User: The target is the transcriptional repressor of PBSX genes from Bacillaceae, possibly one domain of it.

Target sequence: MFPNRLKMLRLQKKLTHQDMADFLGITRQGYSKYENGQSQPDIDTINKLAEFFNVTTDYLLGRTDDPTPPEQDDIPEELKDPELGLFFKELAEAPEERREQLLKIWEILKSEGDRKTKDK

Starting minibinder: SSEFEEEFARIQVEFARMVKRRMKEKGISKTQALAETAFELIEKLAEKAKAGEITKKQKRRLSRYLIRKLIRFLRANQ

Folding the sequences together gives this model.
């Protein structure tokens, strides 16, 4: 069930095996094995595919014929974090004149995210 | 399938390609490549919406996807 549904979803988006492989960060041959039933993707990959195609994991796995995900908040739980979420939400919806100020703040956050100073 | 859904999927694939290319060509971290790529695409989406090449709804959905990818990655690398 999964290999056939994966193939159908890909073809509906008019994507190639190479497109899917690039999205998943794997080789084209690795992706082909998913569609041919020669390899089983891990749970993280199944979740990425479900999100990419905007369907439930149950639909992908053939447990239901209803592809519709449950109605949920469009904002990930991570965006609800006051330290990060508000910043990125505002960037996505900001007027152009505010965007440069937000990008400067983001450069500071990138610098802190790349450092391993205090937790060693 | 709808033209927007096809374009949305195409942009997600291109986003992944751009991040990988940036890491390789600039020798920068995945965090830095994700941020640079997301900001560049968000700016281009705003320009396209002003030019009428995409709708405001399309711009919002694509921008939210890019930000969501950044947030998830930053949290996973804490």
């Amino acid at each position: 069930m999964f290999p056939n549904r994966l193939k159908m979803l890909r073809l509906q988006k008019k994507l190639t095996h190479q497109d899917m492989a690039d999205f998943l960060g794997i080789t084209r041959q690795g992706y082909s094995k998913y569609e041919n039933g020669q390899s089983q993707p891990d749970i993280d990959t199944i979740n990425k595919l479900a999100e990419f195609f905007n369907v439930t994991t149950d639909y992908l796995l053939g447990r239901t014929d209803d592809p519709t995900p449950p109605e949920q908040d469009d904002i990930p739980e991570e965006l609800k974090d006051p330290e990060l979420g508000l910043f990125f939400k505002e960037l996505a919806e900001a007027p152009e004149e505010r965007r440069e100020q937000l990008l400067k703040i983001w450069e500071i956050l990138k610098s802190e995210g790349d450092r391993k100073t205090k937790d060693k | 399938s709808s033209e927007f859904e096809e374009e949305f999927a195409r942009i997600q694939v291109e986003f992944a390609r751009m991040v990988k290319r940036r890491m390789k060509e600039k020798g920068i971290s995945k965090t830095q490549a994700l941020a640079e790529t997301a900001f560049e695409l968000i700016e281009k989406l705003a320009e396209k919406a002003k030019a009428g090449e995409i709708t405001k709804k399309q711009k919002r959905r694509l921008s939210r996807y890019l930000i969501r990818k950044l947030i998830r990655f930053l949290r996973a690398n804490q």

Expert: All structures and binding outcomes here are computed predictions, not measurements.

User: Estimate whether arginine in place of Ala16, in the binder's first helix, improves, impairs or maintains binding.

Expert: The starting binder has no reliable placement on the target, so Ala16's contacts are unknown. Arginine likely impairs binding. The variant cannot be placed either, leaving the loss unexplained, and the start remains the working design.

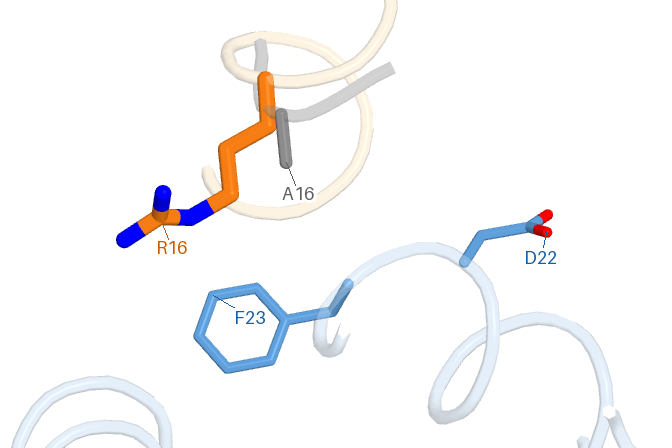
Arginine (orange) in place of Ala16 (gray), with target Asp22 and Phe23 (blue). These views use one predicted model apiece and draw its polar contacts as dashes; the discussion ignores those that don't recur across predictions.

User: Classify leucine in place of Gln12, also in helix 1, as affinity-enhancing, affinity-reducing or neutral.

Expert: Gln12 has no assignable partners. Leucine is predicted to reduce affinity and is dropped, with no trustworthy structure to show why.

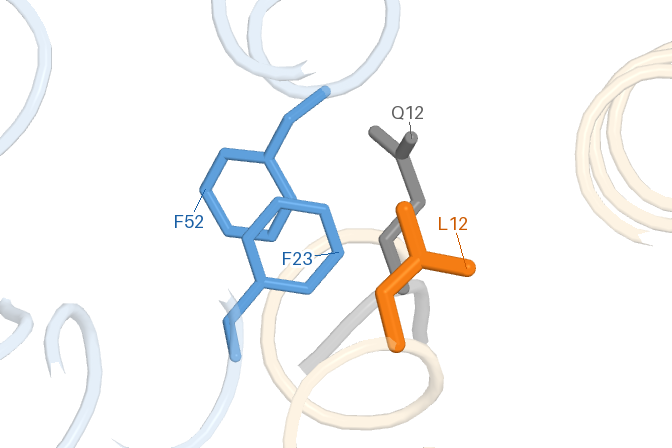
Leucine in place of Gln12, with target Phe23 and Phe52.

User: Report the expected outcome of arginine in place of Glu43, in helix 2.

Expert: Glu43's contacts are likewise unknown. Binding is likely comparable to the working design, which stays. The charge reversal leaves the binder's position unresolved.

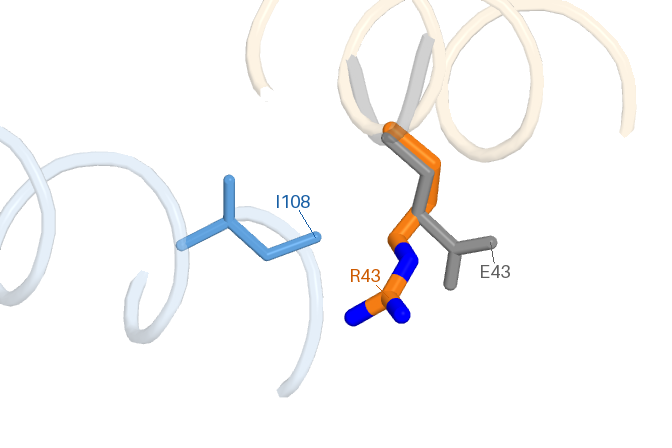
Arginine in place of Glu43, with target Ile108 and the old binder overlaid on the new pose.

User: Does glutamate in place of Arg75, in helix 3, weaken or strengthen the association?

Expert: Arg75 has no defined partner. Glutamate is predicted to weaken binding and is discarded. The arrangement remains too uncertain to suggest a cause.

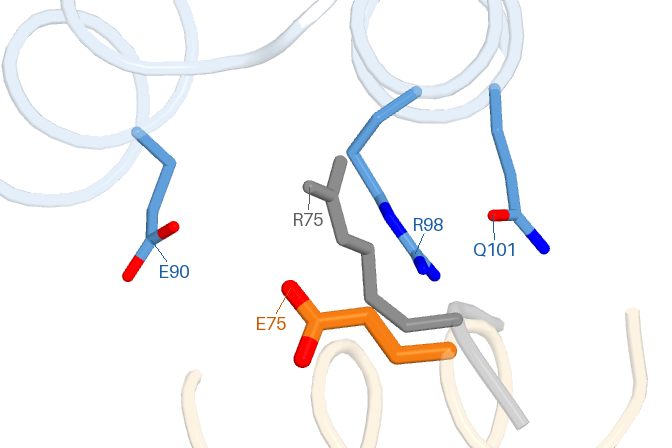
Glutamate in place of Arg75, with target Glu90, Arg98 and Gln101 and the old binder overlaid on the new pose.

User: Estimate the effect of tyrosine in place of Ala16, whose contacts are unknown.

Expert: It likely impairs binding, again without a dependable pose, so alanine stays. Both arginine and tyrosine fare worse, which may mean there is little room here.

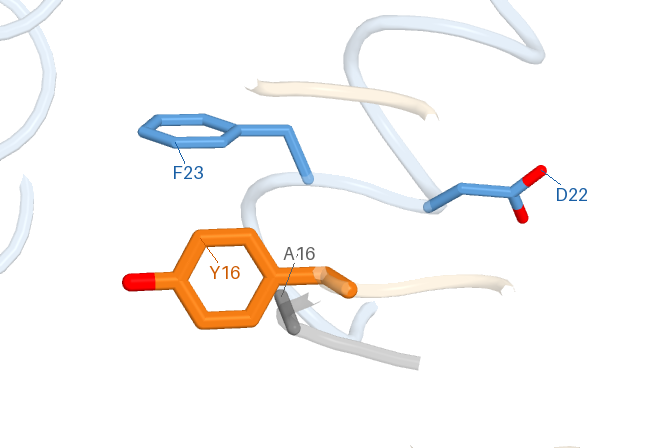
Tyrosine in place of Ala16, with target Asp22 and Phe23.

User: Classify a round combining arginine in place of Lys20, in helix 1, with alanine in place of Arg64, in helix 3.

Expert: Neither original residue has assignable contacts. The pair is predicted to enhance affinity and becomes the working design. The binder now has a credible placement: its Arg20 hydrogen-bonds to the backbone of target Asp22, while its Ala64 makes no consistent contact. Arginine's long, hydrogen-donating side chain may help, but neither substitution is tested alone.

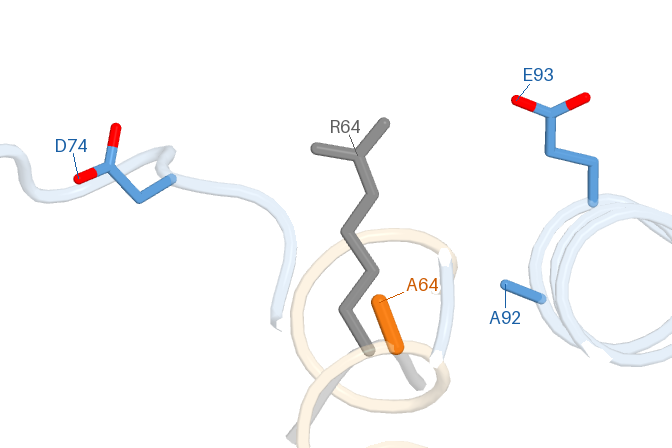
Alanine in place of Arg64, with target Asp74, Ala92 and Glu93.

User: What is expected of serine in place of Gln12?

Expert: Gln12 now rests against target Phe23 and Phe52. Binding is likely greatly impaired, so glutamine stays. The defined pose disappears, perhaps because serine is too short to cover those aromatic rings.

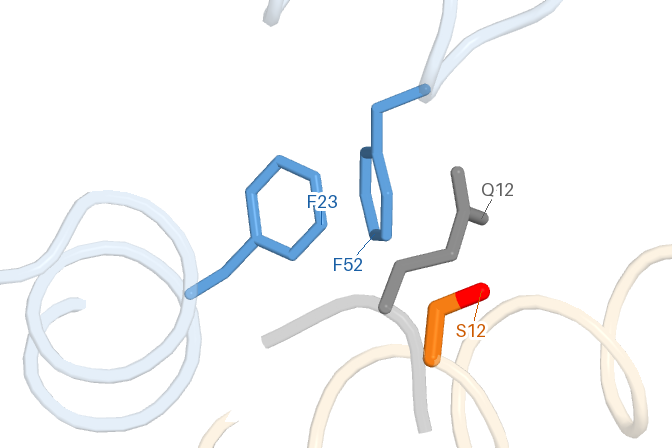
Serine in place of Gln12, with target Phe23 and Phe52.

User: Does tyrosine in place of Arg17, in helix 1, weaken or strengthen binding?

Expert: Arg17 forms salt bridges with target Asp19 and Asp22 and lies against the latter. Tyrosine is predicted to weaken binding and is rejected. No clear placement survives, plausibly because a neutral ring cannot replace a positive charge beside two carboxylates.

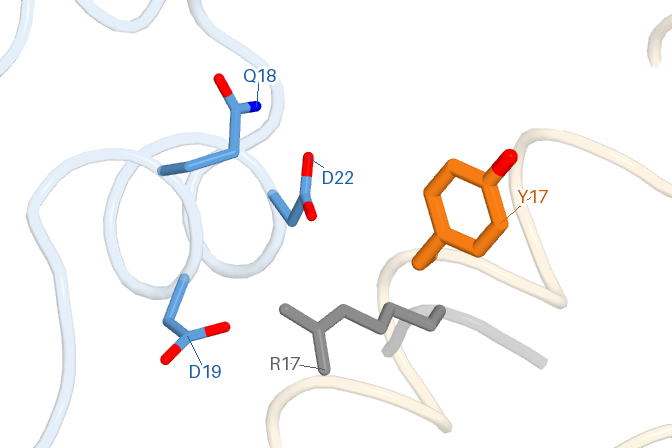
Tyrosine in place of Arg17, with target Gln18, Asp19 and Asp22.

User: Estimate the effect of alanine in place of Val13, in helix 1, plus valine in place of Ala64.

Expert: Val13 nestles against target Leu15, Asp19 and Phe52, while Ala64 has no regular partner. The pair likely impairs binding severely and is dropped. The pose becomes uncertain. Lost hydrophobic packing at position 13 is a reasonable guess, but valine, a poorer helix former, could also hurt at 64.

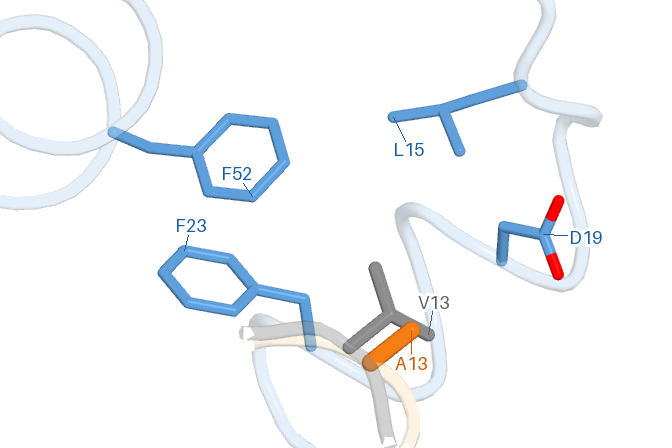
Alanine in place of Val13, overlaid on the earlier pose, with target Leu15, Asp19, Phe23 and Phe52.

User: Classify this combination: isoleucine in place of Val13, tyrosine in place of Glu43, and asparagine in place of helix 3's Arg72.

Expert: Val13 has the packing just described, Glu43 pairs with target Arg99, and Arg72 with target Glu51. The combination is predicted to reduce affinity and is set aside. It has no reliable pose. Crowding at position 13 or the missing salt bridges could be responsible.

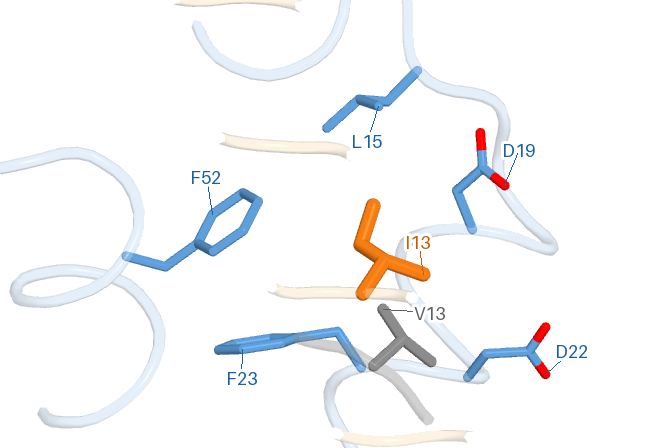
Isoleucine in place of Val13, with target Leu15, Asp19, Asp22, Phe23 and Phe52.

User: Report the expected outcome of just methionine in place of Arg72, the partner of target Glu51.

Expert: Binding is likely comparable, and the working design keeps arginine. Methionine makes no persistent target contact, suggesting that this salt bridge is dispensable here.

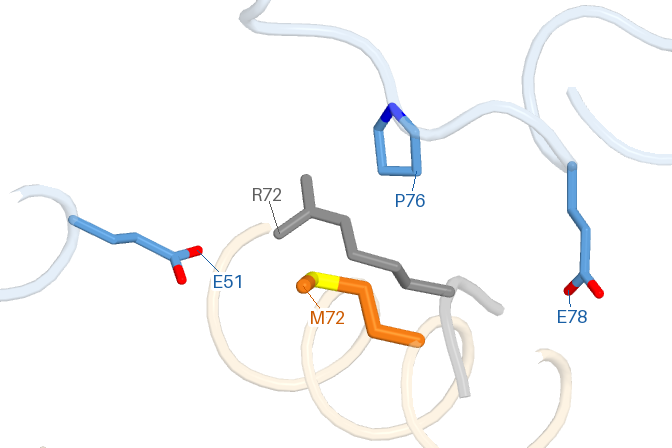
Methionine in place of Arg72, with target Glu51, Pro76 and Glu78.

User: Does isoleucine in place of Glu6, in helix 1, weaken or strengthen the association?

Expert: Glu6 lies against target Lys13 and Lys14, forming a salt bridge with Lys14. Isoleucine is predicted to strengthen binding and is carried forward. It touches both lysines without the bridge, so their hydrocarbon stems may suit a nonpolar neighbor. The binder also shifts, its Ile71 leaving target Leu79 and its Arg75 leaving target Glu78, so the cause may not be purely local.

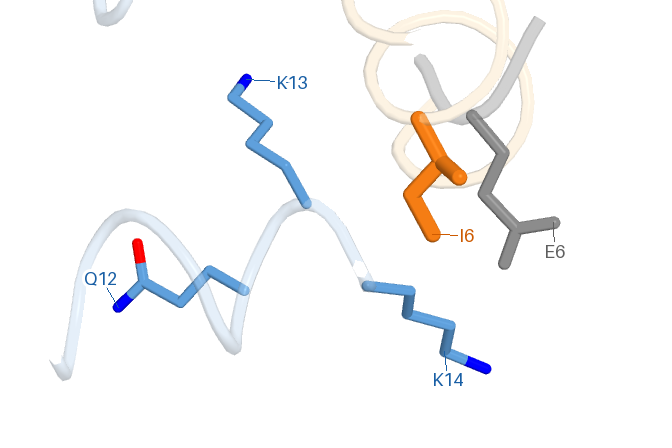
Isoleucine in place of Glu6, with target Gln12, Lys13 and Lys14 and the old binder overlaid on the new pose.

User: Estimate what lysine in place of the binder's Gln12 does.

Expert: Gln12 currently leans on target Phe52. Lysine likely improves binding and joins the working design. In a shifted pose, it keeps that packing and hydrogen-bonds to the Phe52 backbone. A long stem with a donor tip may be what fits: serine and glutamine are shorter, and leucine's side chain has no donor.

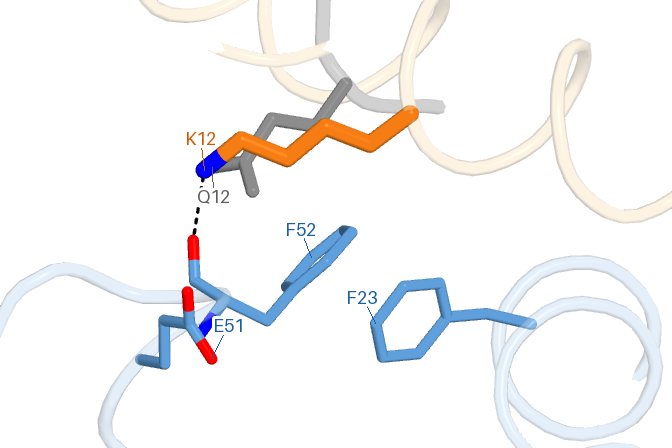
Lysine in place of Gln12, with target Phe23, Glu51 and Phe52.

User: Classify glutamine in place of Lys69, in helix 3.

Expert: Lys69 forms a salt bridge with target Glu51. Glutamine is predicted to enhance affinity and is kept. The binder moves, and Gln69 only grazes Glu51, so these contacts do not explain the gain.

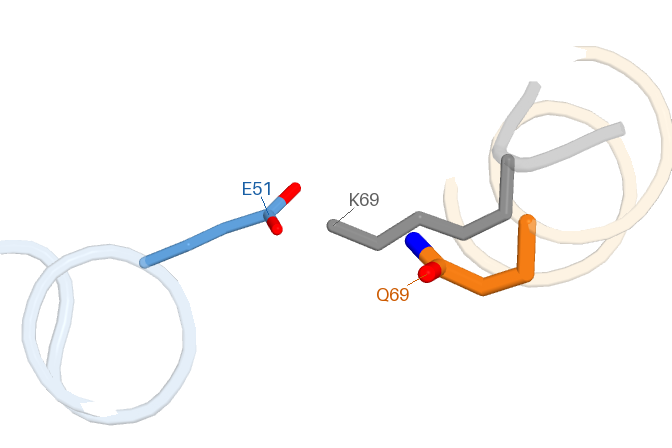
Glutamine in place of Lys69, with target Glu51.

User: What is expected of restoring glutamine in place of Lys12?

Expert: Lys12 touches target Phe52 and bonds to its backbone. Binding is likely impaired by the reversal, so lysine stays. As the pose adjusts, glutamine contacts target Phe23 and Phe52, and binder Ile71 meets target Phe88. The backbone hydrogen bond is lost, and the added packing apparently does not compensate.

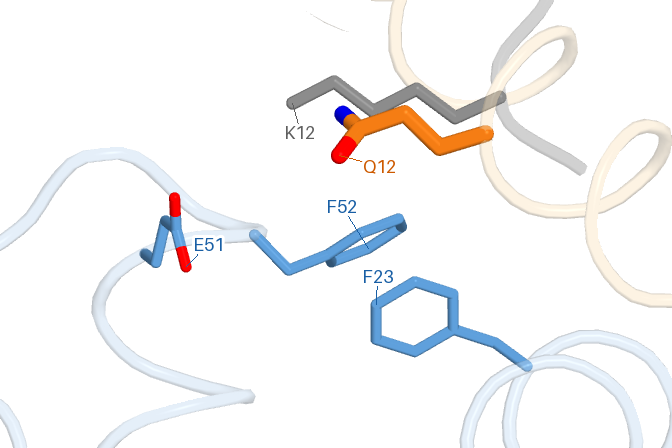
Glutamine in place of Lys12, with target Phe23, Glu51 and Phe52.

User: Does binding weaken or strengthen with alanine in place of Phe39, alanine in place of Leu45 and lysine in place of Ala46?

Expert: None of these helix 2 residues consistently touches the target. Together the substitutions are predicted to strengthen binding, and all are kept. The new residues make no lasting contact either, but the binder repositions and its Arg68 gains a salt bridge with target Asp74. The benefit seems indirect and cannot be assigned to one substitution.

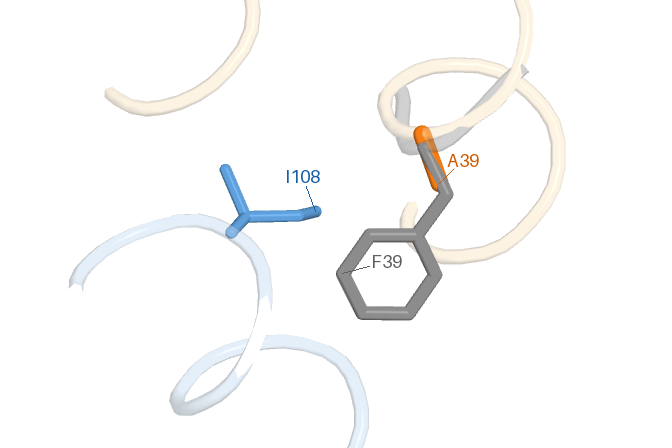
Alanine in place of Phe39, with target Ile108 and the old binder overlaid on the new pose.

User: Which design is best overall?

Expert: The working design from that round: SSEFEIEFARIKVEFARMVRRRMKEKGISKTQALAETAAELIEKAKEKAKAGEITKKQKRRLSAYLIRQLIRFLRANQ

It carries Ile6, Lys12, Arg20, Ala39, Ala45, Lys46, Ala64 and Gln69 as changes from the start. It is predicted to bind far better, with a confidently modelled interface.

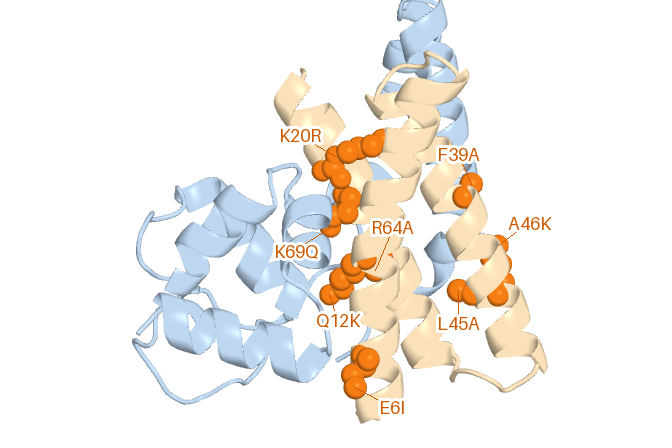
The final complex, with the target pale blue, the binder pale orange and side chains that differ from the start as orange spheres.

User: What does this target want from a binder?

Expert: The predictions favor an interface carried mainly by helix 1, with nonpolar packing beside positive charges. Binder Ile6 covers target Lys13 and Lys14, while the compact Ala9, Val13 and Ala16 sit against the patch formed by target Leu15, Phe23 and Phe52. Long hydrogen-bond donors reach the target's backbone: binder Arg10 at Lys14, Lys12 at Phe52 and Arg20 at Asp22. Binder Arg10 and Arg17 both pair with target Asp19, and Arg17 also with Asp22.

Helix 3 adds support. Its Tyr65, Arg68, Gln69 and Arg72 surround target Glu51, with Gln69 now hydrogen-bonding to it. Arg68 also reaches target Asp74, and Ile71 meets target Leu79. Not every salt bridge appears necessary, since neutral residues do better at binder positions 6 and 69, and methionine does about as well at 72.

The predictions argue against serine or leucine at binder position 12, where lysine also beats glutamine, and against tyrosine at 17. Bulky residues at 16 and glutamate at 75 look unfavorable too, though only tried in the poorly placed starting design. Valine is the safer choice at 13, with the caveat that its replacements appear only alongside other substitutions.